# A Minibinder for the bS18 Alanine Acetyltransferase

A tryptophan sits on one strand of our target, ringed by a methionine, a valine and a glutamine, with a helix nearby. The target is the gammaproteobacterial [ribosomal protein bS18]-alanine N-acetyltransferase, and we follow a 65-residue minibinder against it. Every structure and binding effect here is predicted by computation, and none is measured.

The target: MTSDDLLKVASIEKQSTAFPWSLKHFQDCLKAGHQAWVMCDSDQQIVCFTVVQKVVDELHLLNICVQRQQQGQGFGKTMLNHVIQHAKQLGSVLIVLEVRRSNAKAQSLYNKAGFNEMSVRRDYYPAKQGREDAILMGLDLDLLSLFGASS

The starting binder: MQAPISEDFDATMTLEIDDDGKRGRVTLRADDEVLEFDVEIISRDENFVFVRAIPDGINFSPALR

At the outset, the binder's fourth strand pairs with the target strand carrying that tryptophan, Trp37, while its N-terminal loop runs along target Cys65 to Arg68. We compare each variant with the incumbent, the best design so far. Swapped residues are always the binder's, and the partners they touch are the target's.

## Arg65Glu

We begin by reversing the charge of the binder's last residue, a loop arginine with no steady target contact. The variant scores below the incumbent. Glutamate finds no partner either, but the pose shifts and binder Phe9 loses its backbone hydrogen bonds to target Val66 and Arg68. Local contacts do not explain why.

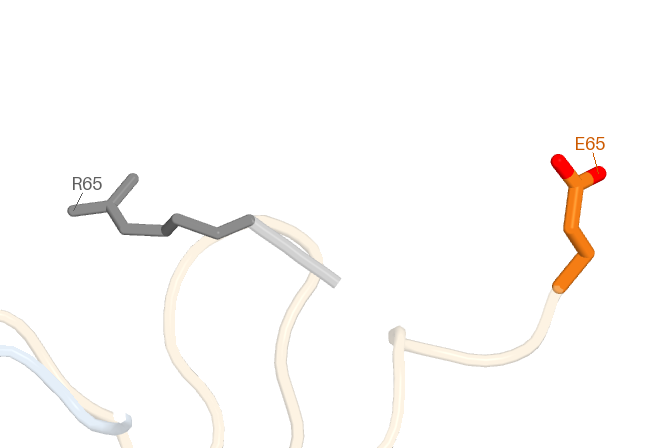
Arg65Glu with the old binder overlaid on the new pose, old side chain gray and new orange; target residues, blue in close-ups, are too distant to draw. Here and below, any dashes link polar atoms that lie close in one sampled model; the text goes by what most predictions agree on, which may be fewer bonds.

## Leu28Ile and Arg52Tyr

Leu28, on the second strand, rests against target Leu23, and Arg52, on the fourth, grazes Gln35. Together, the swaps score below the incumbent. Isoleucine adds Phe26 and tyrosine leans on Gln35, yet the binder shifts and its Phe9 loses the bond to Val66. Losses elsewhere may outweigh the local gains, though we cannot single out either swap.

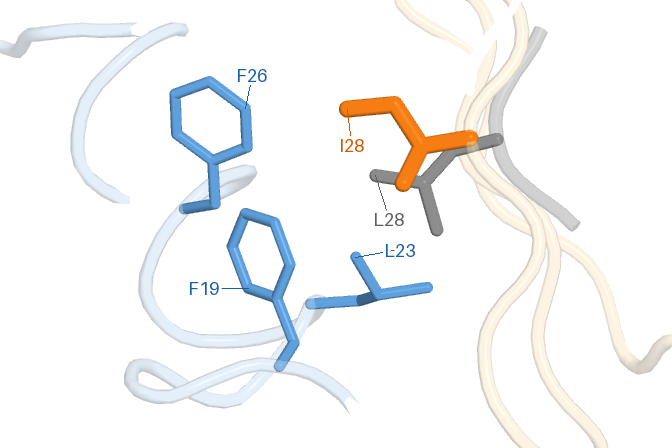
Leu28Ile beside target Phe19, Leu23 and Phe26.

## Met1Arg

At the binder's N-terminal tip, Met1 lies against target Leu62. With arginine there, the score is about level. The pose moves and the new side chain merely brushes Leu7, so the methionine's contact seems dispensable.

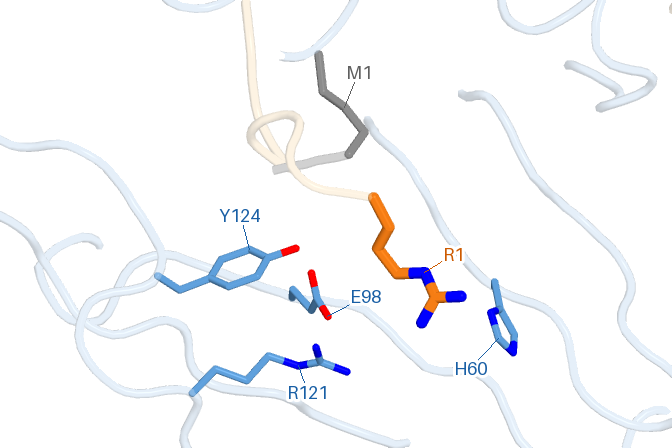
Met1Arg, old binder overlaid on the new pose, near target His60, Glu98, Arg121 and Tyr124.

## Phe37Pro

Binder Phe37, on the third strand, covers the helical target residues Phe26 and Leu30. Proline leaves the score essentially unchanged. It holds no steady contact and generally suits strands poorly, so the contacts offer no explanation for this tolerance.

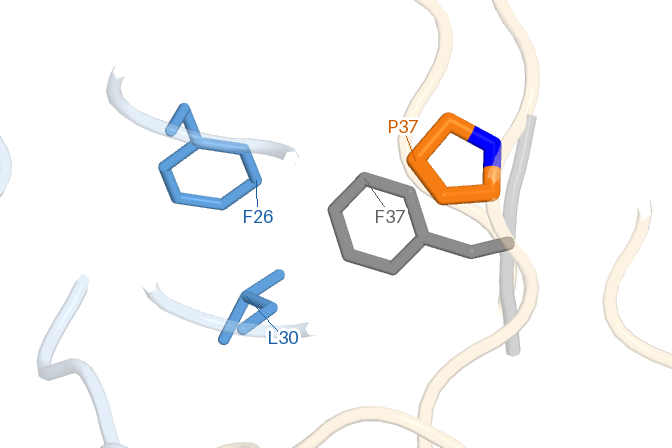
Phe37Pro beside target Phe26 and Leu30.

## Phe9Leu and Phe50Tyr

Now consider loop residue Phe9, nestled among target Ile46, Val47, Phe49, Cys65, Val66 and Gln67, with backbone bonds to Val66 and Arg68. Its companion here, Phe50 on the fourth strand, sits on Trp37. This variant scores below the incumbent. Tyrosine keeps Trp37, but in the shifted pose leucine retains only Cys65. An underfilled pocket is the likely cost, although the swaps are not separated.

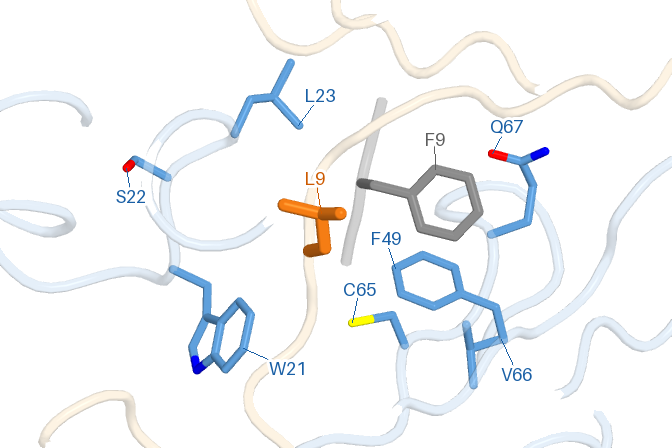
Phe9Leu among target Trp21, Phe49, Cys65, Val66 and Gln67.

## Leu28Met

We return to Leu28 and its one partner, target Leu23. Methionine scores above the incumbent and is carried forward. It reaches both Leu23 and Phe26, and as the pose adjusts, the backbone of binder Ala11 bonds to Gln67. Isoleucine also reached Phe26, so any advantage may lie in how a flexible, unbranched chain lets the binder settle.

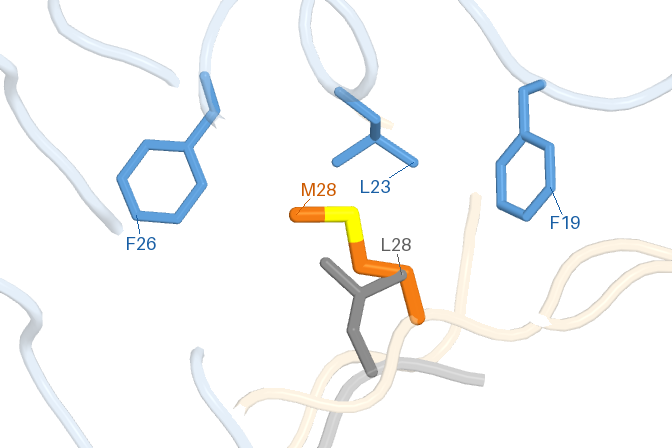
Leu28Met against target Phe19, Leu23 and Phe26.

## Arg52Glu

In the new incumbent, Arg52 only skims target Leu30, His34 and Gln35. Glutamate scores about the same and is not kept. It makes a hydrogen bond to Gln35, while binder Asp8 stops leaning on Arg68, perhaps an even trade.

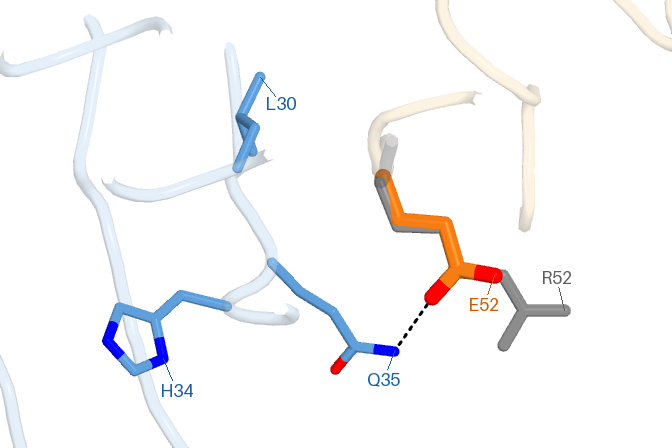
Arg52Glu near target Leu30, His34 and Gln35.

## Ala3Leu and Leu15Ala

Loop residue Ala3 hardly reaches target Leu62, Glu98, Tyr124 and Tyr125. Leu15, on the first strand, contacts Cys40 and Ile46 and pairs its backbone with Gln44. The pair scores below the incumbent. Leu3 finds Trp21, but Ala15 gives up the packing and the backbone bond, and the pose shifts. Weakening that first-strand contact is a plausible, unisolated cause.

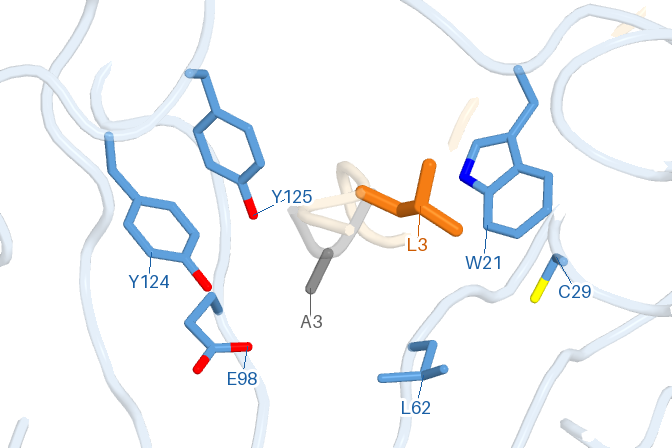
Ala3Leu with target Trp21, Leu62, Glu98, Tyr124 and Tyr125.

## Ala53Leu

Ala53, on the fourth strand, touches target Leu30. Leucine lifts the score above the incumbent, and we keep it. It spans Leu30 and Lys31, probably covering more of the helix's greasy face than a methyl group can. That comes despite binder Met28 letting go of Phe26.

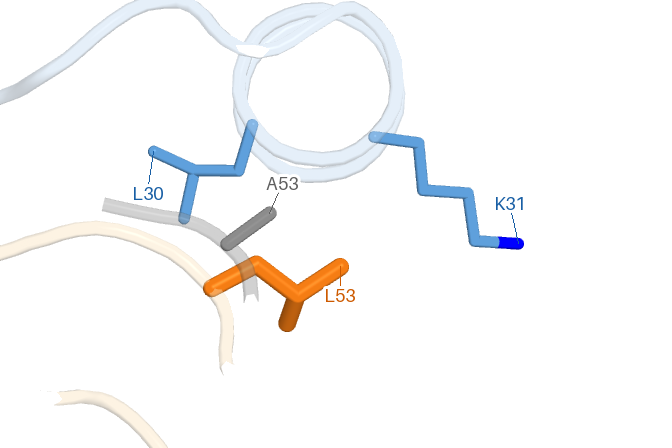
Ala53Leu against target Leu30 and Lys31.

## Pro4Phe

Back in the N-terminal loop, Pro4 has only glancing contact with target Asn103 and Ala106. Phenylalanine ties with the incumbent, more or less. Its ring lies on Lys105, a contact that apparently adds little.

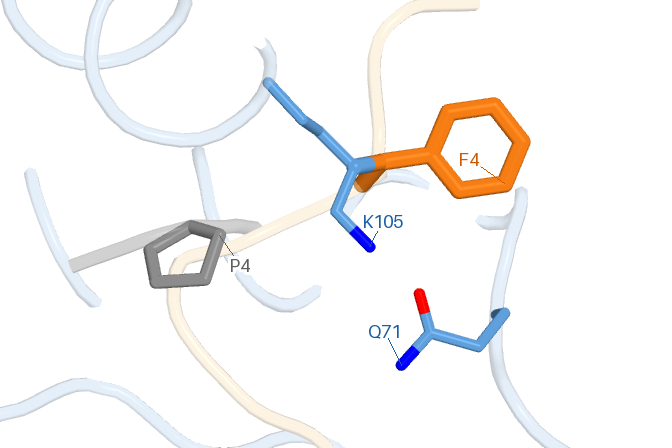
Pro4Phe, old binder overlaid on the new pose, near target Gln71 and Lys105.

## Phe50Met and Arg52Glu

Both swaps fall on the fourth strand. Phe50 now contacts target Gln35, Ala36, Trp37, Val52 and His86, while Arg52 grazes His34 and Gln35. The variant scores above the incumbent, and both swaps stay.

Met50 fits among Trp37, Met39, Met79 and His82, and Glu52 bonds to Gln35 while resting on Trp37. The pose shifts, too: binder Ile5 and Ala11 gain backbone bonds to Val66 and Ile46, while binder Asp8 loses its salt bridge with Arg68. The strand now pairs two residues along from its starting register, with binder Leu53 opposite Ala36. Glutamate alone was neutral in an earlier background, so the gain may come from methionine or from the combination.

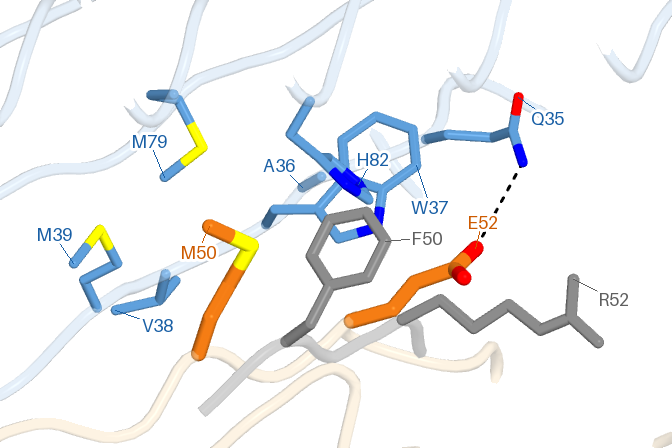
Phe50Met and Arg52Glu, old binder overlaid on the new pose, with target Gln35, Trp37, Met39, Met79 and His82.

## Ala11Trp

Loop residue Ala11 touches target Trp21 and Ile46, pairing its backbone with the latter. Tryptophan drops the score below the incumbent. The indole contacts Trp21, Ser22, Leu23, Phe26 and Phe49 and bonds to Trp21's backbone. However, the Ile46 pairing disappears, as does binder Ile5's bond to Val66. The big ring seems to win its contacts by displacing the loop.

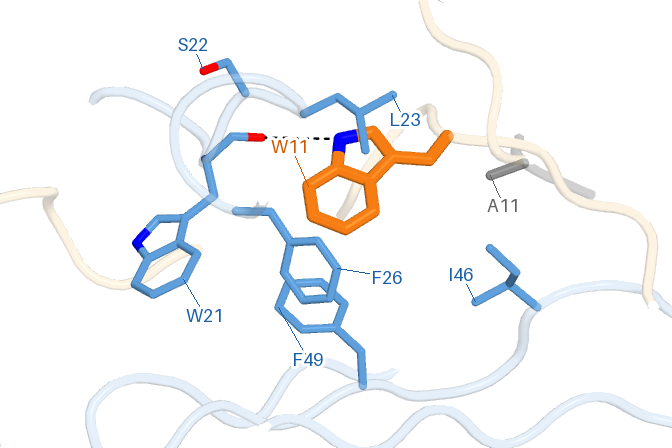
Ala11Trp among target Trp21, Ser22, Leu23, Phe26, Ile46 and Phe49.

## Met1Glu

Met1 now makes a backbone hydrogen bond to target Tyr125. Changing it to glutamate barely moves the score. The new residue only brushes Leu62, Glu98 and Tyr124, and binder Asp8 regains its salt bridge to Arg68. With either charge tolerated, this tip looks peripheral.

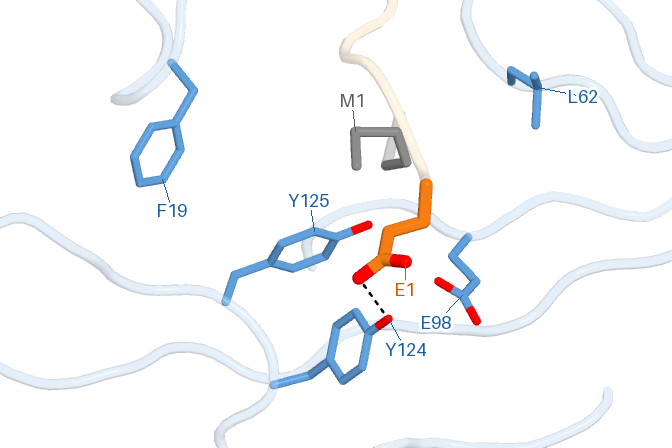
Met1Glu near target Leu62, Glu98, Tyr124 and Tyr125.

## Gln2Val

Next door, Gln2 hovers at target Leu61, Leu62, Asn63, Glu98 and Tyr125. Valine scores on a par with the incumbent. Its contacts are just as faint, which suggests that neither side chain carries much load.

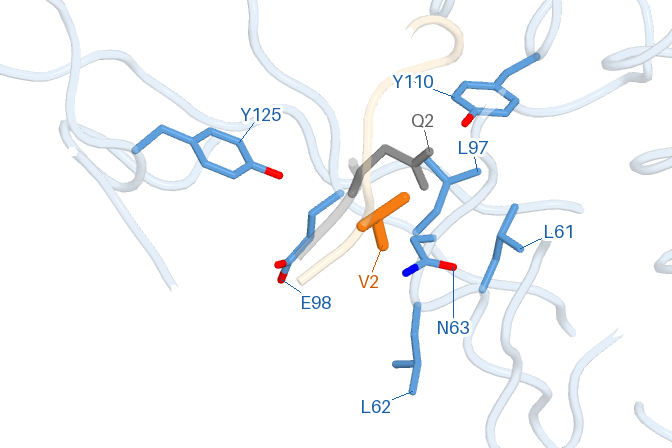
Gln2Val near target Leu62, Asn63, Tyr110 and Tyr125.

## Ala11Leu

Here again is Ala11, touching target Trp21 and backbone-paired with Ile46. This time the score holds roughly steady. Leucine gives up Trp21 but keeps both packing and pairing with Ile46. Set beside tryptophan, it suggests that preserving the backbone bond matters more than adding bulk.

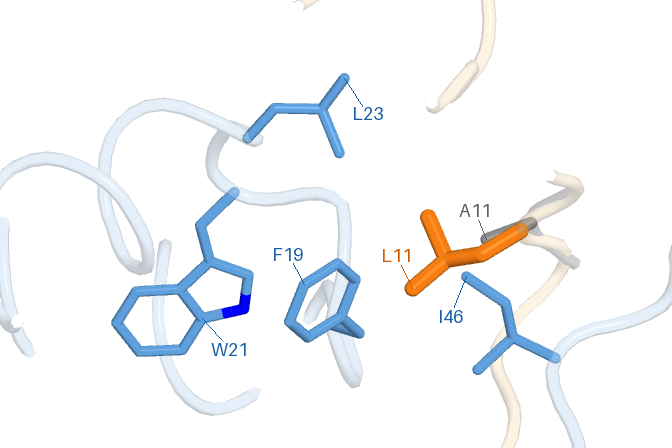
Ala11Leu beside target Phe19, Trp21, Leu23 and Ile46.

## Glu7Trp

Loop residue Glu7 makes only passing contact with target Val66, Gln67 and Arg68. Tryptophan scores neither clearly above nor below the incumbent. It contacts Ile46, Val47, Phe49, Cys65, Val66 and Gln67 and pairs its backbone with Arg68, while binder Phe9 loses Phe49 and Cys65. One aromatic ring appears to be taking over another's job.

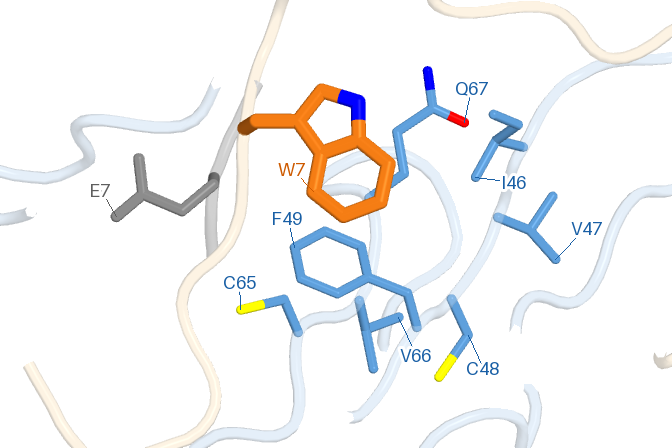
Glu7Trp among target Ile46, Val47, Phe49, Cys65, Val66 and Gln67.

## Glu52Asp

Glu52 bonds to target Gln35 and lies on Trp37, and aspartate shortens it by one methylene. The score falls far below the incumbent. The binder adopts a different pose, with Asp52 touching Gln35 but lacking both the hydrogen bond and Trp37. In this background, glutamate's reach probably matters more than charge alone, and aspartate is also a poorer strand former.

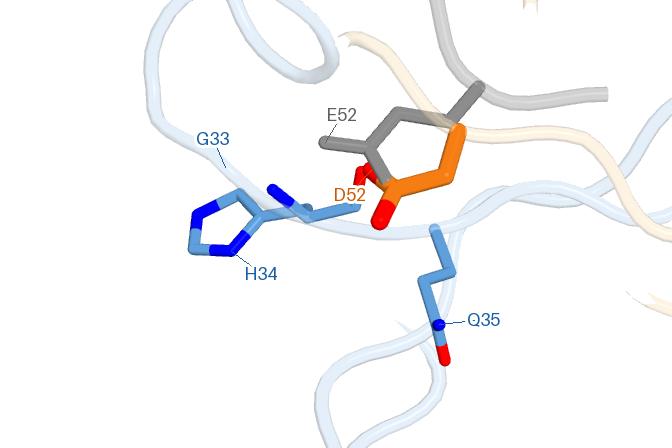
Glu52Asp, old binder overlaid on the new pose, near target Gly33, His34 and Gln35.

## Met1Phe and Leu53Phe

Met1 has its backbone bond to target Tyr125. Leu53 sits among Phe26, Leu30, Ala36 and Val38, backbone-paired with Ala36. With two phenylalanines, the variant scores far below the incumbent. Phe1 scarcely touches anything, and Phe53 keeps its partners and adds Trp37. But the pose shifts, and binder Phe9 loses Ile46, Cys65 and Val66. Since position 1 tolerates other swaps, crowding at 53 is the likelier cause, though it is not isolated.

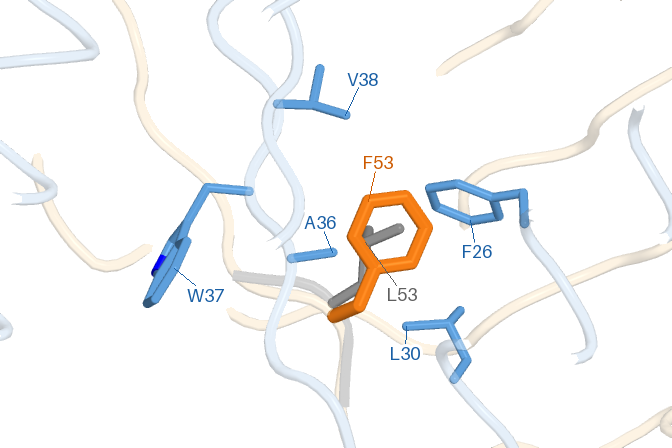
Leu53Phe among target Phe26, Leu30, Ala36, Trp37 and Val38.

## Ala3Ile and Leu53Tyr

Ala3 now skims target Leu62, Asn63 and Ile64, and Leu53 occupies the same hollow between helix and strand. This combination scores below the incumbent. Ile3 reaches Tyr125, while Tyr53 lies on Leu30 and Lys31, without the Ala36 pairing. In the shifted pose, binder Ile5 loses its bond to Val66. A ring may again be too bulky at 53, but Ile3 could contribute.

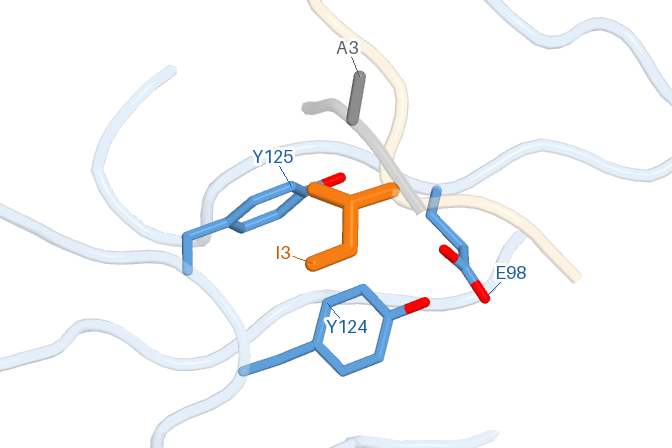
Ala3Ile near target Glu98, Tyr124 and Tyr125.

## What this target wants

The best design carries Leu28Met, Phe50Met, Arg52Glu and Ala53Leu. It scores far above the start, with a confidently predicted interface.

Its sequence: MQAPISEDFDATMTLEIDDDGKRGRVTMRADDEVLEFDVEIISRDENFVMVELIPDGINFSPALR

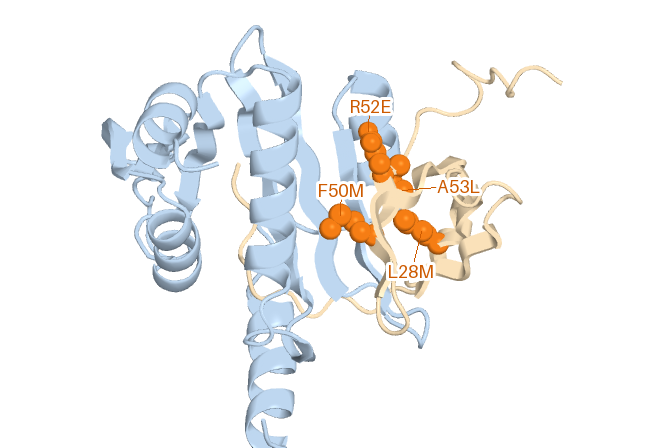
The final complex, target pale blue and binder pale orange, with side chains that differ from the start as orange spheres.

The predictions favor a fourth strand that pairs its backbone with target Ala36, Val38 and Cys40. Along it, they favor methionine at binder position 50 between Trp37 and Met79, a glutamate at 52 long enough to bond with Gln35, and leucine at 53 against Phe26 and Leu30. At binder position 28, they favor flexible methionine over Leu23.

In the binder's loop, the models favor an aromatic ring at position 9 in the pocket by target Phe49 and Cys65, with backbone bonds from positions 5 and 11 to Val66 and Ile46. Alanine or leucine serves at 11. Single swaps at positions 1, 2 and 4 change little.

Avoid aspartate at binder position 52, tryptophan at 11 and glutamate at 65. On the weaker evidence of paired swaps, be wary of rings at 53 and of smaller side chains at 9 or 15. Across these predictions, extra contacts tend not to pay when they unseat the backbone pairing or the aromatic anchor.